# Mutations in a minibinder against HmoB

The target is the bacterial heme-degrading monooxygenase HmoB.

Target sequence: MKASQAIWPSFVGEPMVGSMHVVISQFVVANDMEEEVRQAFRDRPHLVDDAPGFVRMEVVCPVEEPAKFWLMTYWEDAESFQSWHRSHKYQDSHMGIPKGLKLVPGQNKIFQFNHICS

Starting binder sequence: SKEAQISFLRQALSAFEEQHEAELAEIDALGDDSEATREEREQAKINNGFHTGIFQSMLEGVKQSN

Predicted starting complex, target first:
């Protein structure tokens, strides 16, 4: 959350209207568990939705590629995304977990965009 | 159920980490110290951090929900 009073949540001089930053995450399920992945997203709690500067997430797959996922995330600006990405620390707590989901190698990608219009 | 959601999200995190470890091993196997190889390694870390960040946030949310 906000920790400093030197920078208001709103900025000085300019309205809050500007380009959002869009980051699309792509991955592909290899072992026929795409419905489990879809259900996990349908059931997800909103904690990602509460990250500072996060606007929304939409989850889609191409009509002809149901095992391919695009997580389309929208951020107020690139700095909000960078701050969230930098604060995430994932390195432990998974030893001994039974493996089930498999992903297609080489298909884990992100793409970044300037939002132009809706 | 909450337990099933947690179990699956942990499996998903493990799958992304396994892919990341394999990708880093392939990059390291190139055996060169070029700028292009360093950039490839850094990009792999950025990509994995985004994917695991999303799933970790979902996992944390499930653990805190009722």
């Amino acid at each position: 959350m906000k920790a400093s009073q030197a920078i208001w949540p709103s900025f000085v001089g300019e309205p809050m209207v500007g380009s959002m930053h869009v980051v699309i995450s792509q991955f592909v399920v290899a072992n026929d568990m795409e419905e489990e992945v879809r259900q996990a997203f349908r059931d997800r709690p909103h904690l990602v939705d509460d990250a500072p500067g996060f606007v929304r997430m939409e989850v889609v797959c191409p009509v002809e590629e149901p095992a391919k996922f695009w997580l389309m995330t929208y951020w107020e600006d690139a700095e909000s995304f960078q701050s969230w990405h930098r604060s995430h620390k994932y390195q432990d707590s998974h030893m001994g977990i039974p493996k089930g989901l498999k992903l297609v190698p080489g298909q884990n990608k992100i793409f970044q965009f300037n939002h132009i219009c809706s | 159920s909450k337990e099933a959601q947690i179990s699956f999200l942990r499996q998903a995190l493990s799958a992304f980490e396994e892919q990341h470890e394999a990708e880093l091993a392939e990059i390291d196997a190139l055996g060169d110290d070029s700028e292009a190889t360093r950039e490839e390694r850094e990009q792999a870390k950025i990509n994995n951090g985004f994917h695991t960040g999303i799933f970790q946030s979902m996992l944390e949310g499930v653990k805190q929900s009722n």

Every structure and binding outcome here is a computational prediction, not a measurement.

## Step 1: F8N

Phe8, in the binder's first helix, rests against target Met33, Glu36, Val37 and Ala40. For the F8N variant, predicted binding deteriorates sharply. No reliable complex emerges, presumably because a small polar amide cannot cover this largely nonpolar patch. The starting design remains the parent sequence, the best so far and the basis for the next mutation.

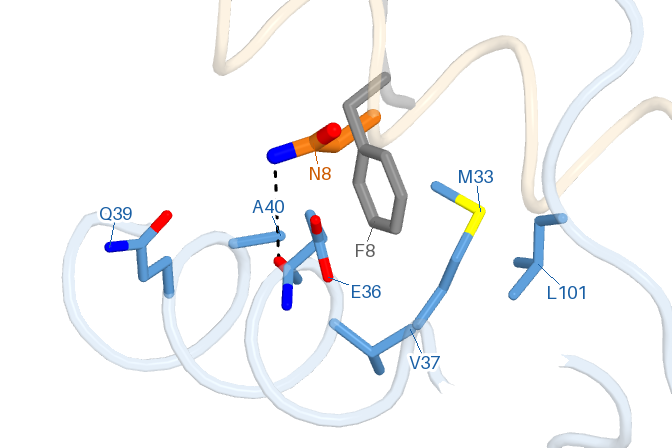
F8N near target Met33, Glu36, Val37 and Ala40, with the old side chain gray, the new one orange and target residues blue. Throughout, dashed lines are the polar contacts of just the one model drawn; the description keeps to bonds found in a majority of the models.

## Step 2: L13F

Binder Leu13, in helix 1, touches target Tyr90. If the binder undergoes L13F, the complex is predicted to form less readily, so Leu13 stays. Phe13 leaves Tyr90 and only grazes target Gln91, while binder Glu18 loses its salt bridge to target Lys99. The rigid ring may fit this loop poorly.

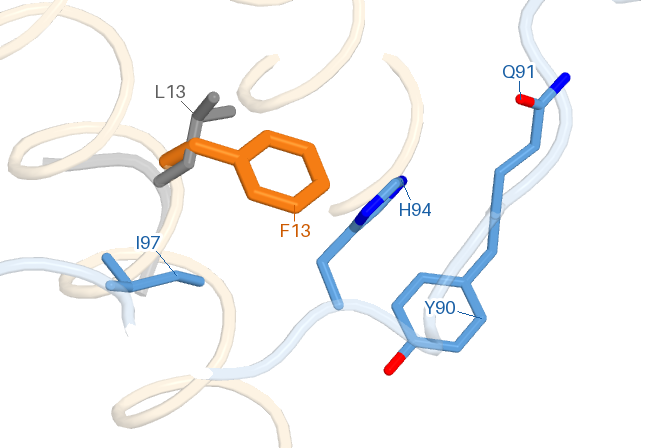
L13F beside target Tyr90 and Gln91.

## Step 3: Q5Y

Binder Gln5, early in helix 1, hydrogen-bonds to the backbone of target Asp43. If Q5Y were made, binding would be expected to suffer, so the parent sequence stands. Tyr5 reaches target Phe41, Arg44 and Pro45, but the binder shifts and its Phe8 loses target Met33 and Glu36. Accommodating the ring seems to cost more than it returns.

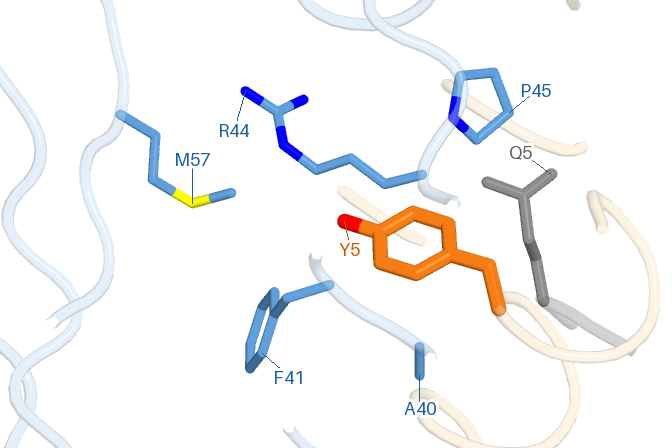
Q5Y near target Phe41, Arg44 and Pro45, with the old binder laid onto the new pose.

## Step 4: Q19A

Binder Gln19, in helix 1, touches target Leu103 and hydrogen-bonds to its backbone. The Q19A variant is predicted to bind about as well as the parent sequence, which is retained. Ala19 merely brushes target Leu103, Pro105 and Asn108, suggesting that the lost hydrogen bond contributes little.

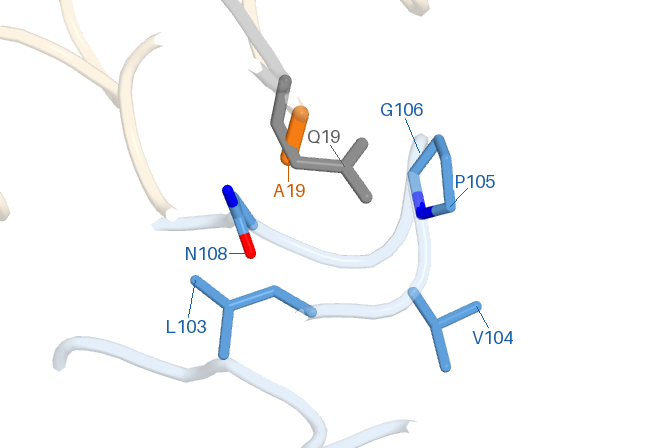
Q19A beside target Leu103, Pro105 and Asn108.

## Step 5: F8L+Q11E

Binder Phe8 covers the patch around target Val37, while Gln11, a turn along, skims target Met33 and the loop from Ile97 to Leu101. Calculations indicate that F8L+Q11E disfavors complex formation, and neither mutation is kept. Glu11 hydrogen-bonds to the backbone of target Leu101, but Leu8 holds only target Glu36. Reduced nonpolar coverage is a plausible cause, though neither mutation is tested alone.

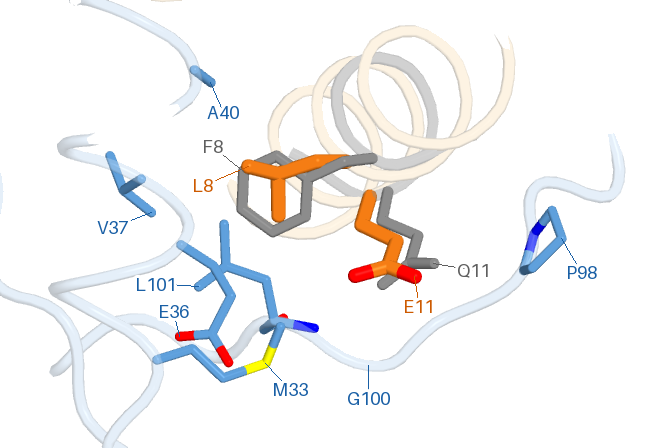
F8L+Q11E near target Glu36, Val37 and Leu101.

## Step 6: R10E+F16M

In helix 1, binder Arg10 touches target Ile97, and binder Phe16 meets target Phe27, Leu103 and Asn108. For the R10E+F16M variant, modelled binding deteriorates greatly, and the pair is dropped. The binder has no dependable placement, so contacts cannot tell us whether the charge reversal or the lost ring matters more.

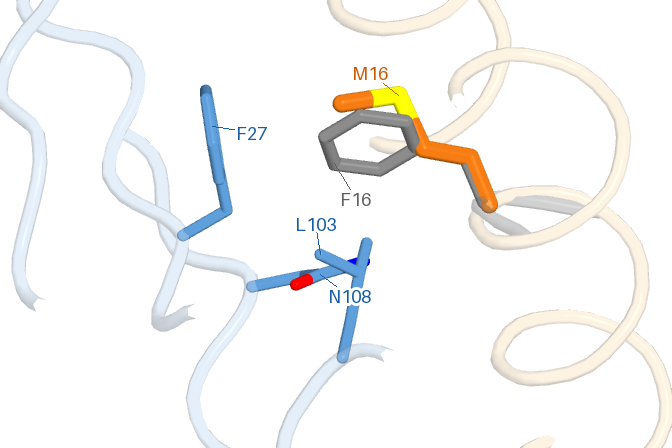
F16M among target Phe27, Leu103 and Asn108.

## Step 7: G53D

Binder Gly53, in helix 2, lies just within reach of target Trp84 and His88. With G53D, the complex is expected to form less readily, so glycine stays. Asp53 contacts Trp84 and hydrogen-bonds to target His85, but binder Ile46 loses its packing and backbone hydrogen bond with that histidine. The added side chain may disturb a close fit.

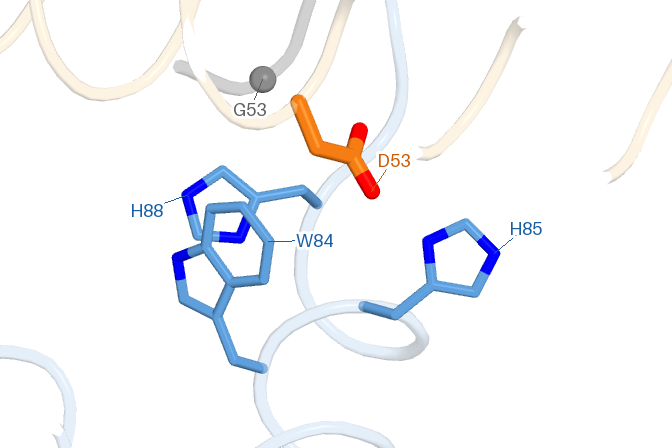
G53D beside target Trp84, His85 and His88.

## Step 8: R10Q

Binder Arg10 leans on target Ile97. If R10Q were made, predicted binding would be essentially unaffected, and the parent sequence is unchanged. Gln10 makes only glancing contact with target Ile97 and Pro98, while binder Gln11 settles against Pro98. Arginine therefore appears dispensable here.

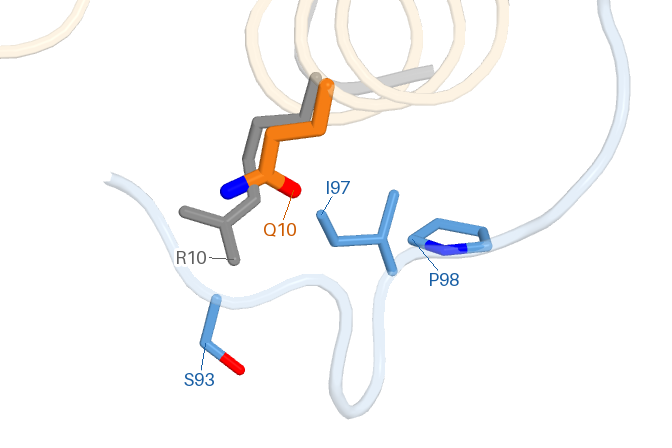
R10Q near target Ile97 and Pro98.

## Step 9: F55D

Binder Phe55, in helix 2, sits against target Phe27 and Phe41. The F55D variant is expected to bind far less avidly than the parent sequence and is discarded. No credible bound arrangement emerges. Burying a carboxylate among aromatic rings would strip away its water without offering a polar partner, which probably explains the loss.

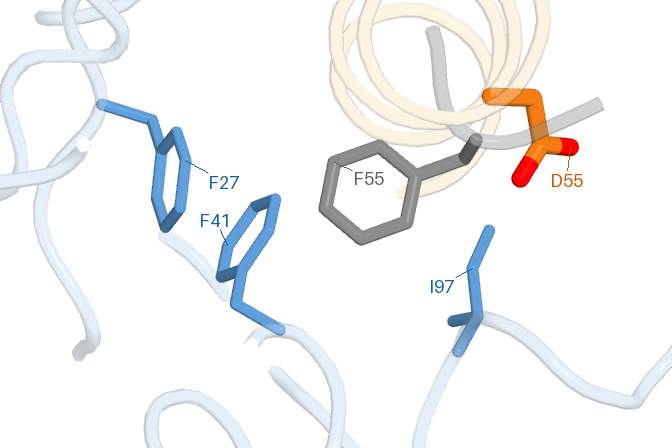
F55D beside target Phe27 and Phe41.

## Step 10: E60M

Binder Glu60, late in helix 2, has no lasting contact with the target. Calculations indicate that E60M is neutral toward complex formation, and it is not carried forward. Met60 finds no steady partner either, so its nonpolar surface presumably goes unused.

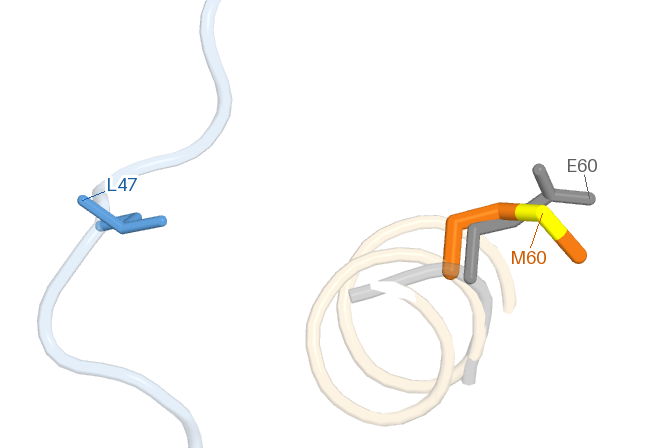
E60M with target Leu47.

## Step 11: Q19G+G53T

Binder Gln19 engages target Leu103, and binder Gly53 lightly touches target Trp84 and His88. For the Q19G+G53T variant, computed binding deteriorates severely, so the parent sequence stands. Gly19 has no steady contact. Thr53 presses on Trp84 and His88, and binder Ile46 again loses its packing with target His85. Crowding at position 53 would agree with step 7, but glycine at 19 could also loosen helix 1.

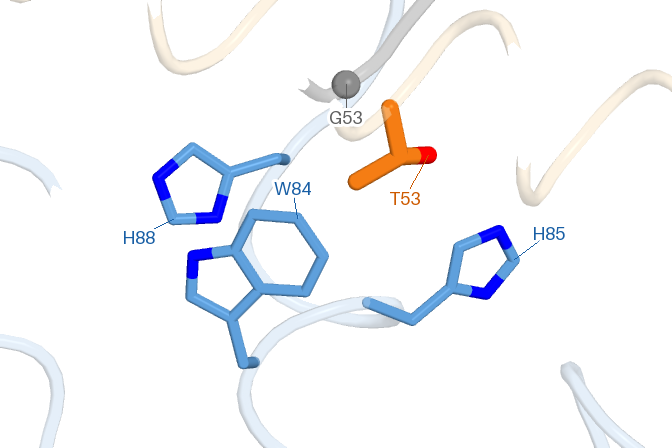
G53T beside target Trp84, His85 and His88.

## Step 12: F8N+L13F

Binder Phe8 lies on the target helix bearing Val37 and Ala40, and binder Leu13 on target Tyr90. If the binder undergoes F8N+L13F, the complex is predicted to form far less readily, and both mutations are rejected. As with F8N alone, the binder cannot be placed reliably, so that mutation is probably enough to account for the result.

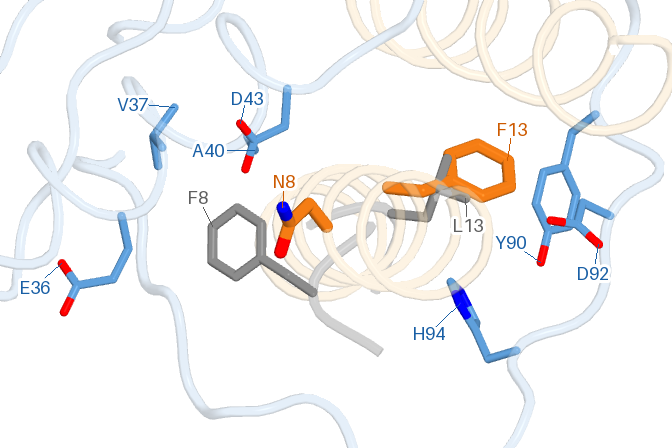
F8N+L13F near target Val37, Ala40 and Tyr90.

## Step 13: Q11D+E60L

Binder Gln11 skims the loop around target Gly100, while binder Glu60 has no steady partner. If Q11D+E60L were made, predicted binding would be badly compromised, so neither is kept. There is no trustworthy complex to explain why. The tolerance of methionine at 60 casts suspicion on Asp11, which is short, charged and a poor helix former, but its effect is not isolated.

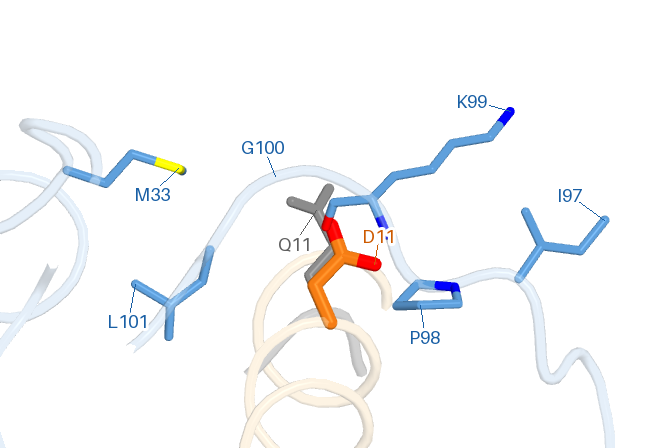
Q11D near target Met33 and the loop from Ile97 to Leu101.

## Step 14: S57D

Binder Ser57, in helix 2, touches target Val48. The S57D variant is predicted to bind more avidly than the parent sequence, and it takes over that role. Asp57 keeps the Val48 contact, meets target His88, and hydrogen-bonds to both His88 and target Trp84. Their ring NH groups suit a carboxylate, which apparently outweighs the lost salt bridge between binder Glu18 and target Lys99.

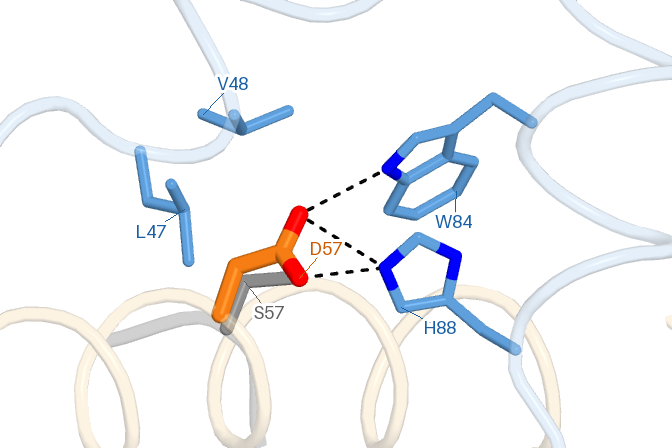
S57D among target Val48, Trp84 and His88.

## Step 15: Q11M+I46L

In the new parent sequence, Gln11 grazes target Lys99, Gly100 and Leu101, and the backbone of binder Ile46, in helix 2, hydrogen-bonds to target His85. Calculations indicate that Q11M+I46L favors complex formation, and both mutations are carried forward.

Met11 now lies firmly against those loop residues, while Leu46 keeps the hydrogen bond and adds packing with target His85 and Ile110. The binder's Glu18 salt bridge also returns. Closer nonpolar packing may help at either site, so the credit belongs to the pair.

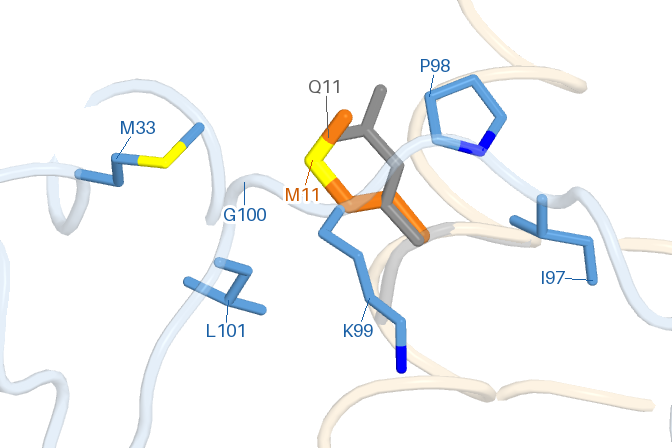
Q11M beside target Lys99, Gly100 and Leu101.

## Step 16: N47A

Binder Asn47, in helix 2, hydrogen-bonds to the target backbone at Asn108 and Ile110 and touches target Asn108 and Lys109. For the N47A variant, binding is predicted to improve, and the mutation is kept. Ala47 gives up those bonds and nestles against Lys109 and Ile110. Binder Leu46 now reaches target Phe81, and binder Phe50 reaches target Leu71. A small, helix-favoring residue may let its neighbors seat more closely.

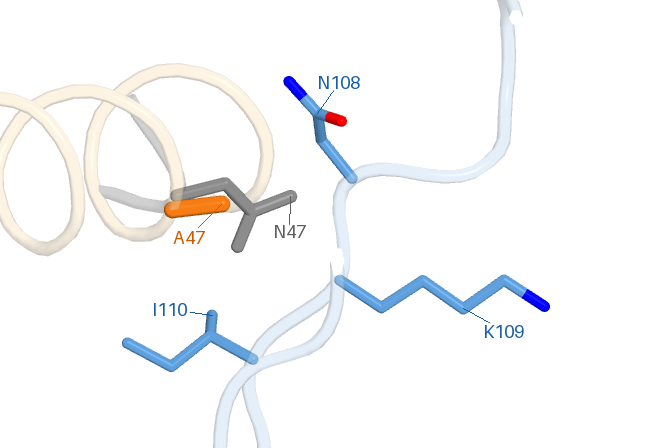
N47A beside target Asn108, Lys109 and Ile110.

## Q11M+I46L+N47A+S57D

This combination is the best design overall. It is predicted to bind far better than the start, with a confidently modelled interface.

Final binder sequence: SKEAQISFLRMALSAFEEQHEAELAEIDALGDDSEATREEREQAKLANGFHTGIFQDMLEGVKQSN

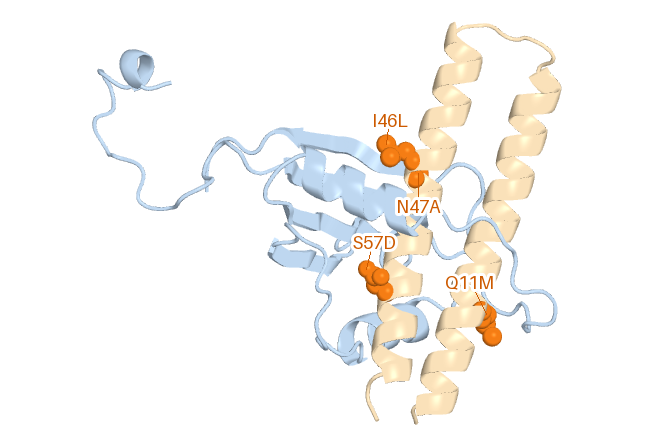
The final complex, with the target pale blue, the binder pale orange and the side chains that differ from the start as orange spheres.

## What HmoB wants from a binder

The predictions favor an aromatic, nonpolar core, most clearly binder Phe8 on the patch around target Val37 and binder Phe55 against target Phe27 and Phe41. Binder Phe16 joins them at target Phe27 and Leu103, though it is changed only in a pair. Judging by contacts alone, binder Phe50, His51, Ile54 and Met58 also carry the interface, with Phe50 lodged among target residues including Val23, Phe81, Trp84 and Ile110.

Around this core, the predictions favor binder Met11 together with Leu46, a small alanine at 47, glycine at 53, and an aspartate at 57 that can hydrogen-bond to target Trp84 and His88. Binder positions 10, 19 and 60 tolerate glutamine, alanine and methionine, respectively.

They disfavor small polar replacements for binder Phe8 or Phe55, tyrosine at 5, phenylalanine at 13 and added bulk at 53. Both pairs that put an acid at 11 also fare poorly. Judge each hydrogen bond by its effect on the surrounding packing: predicted binding falls with G53D despite a new bond, and rises with N47A despite lost ones.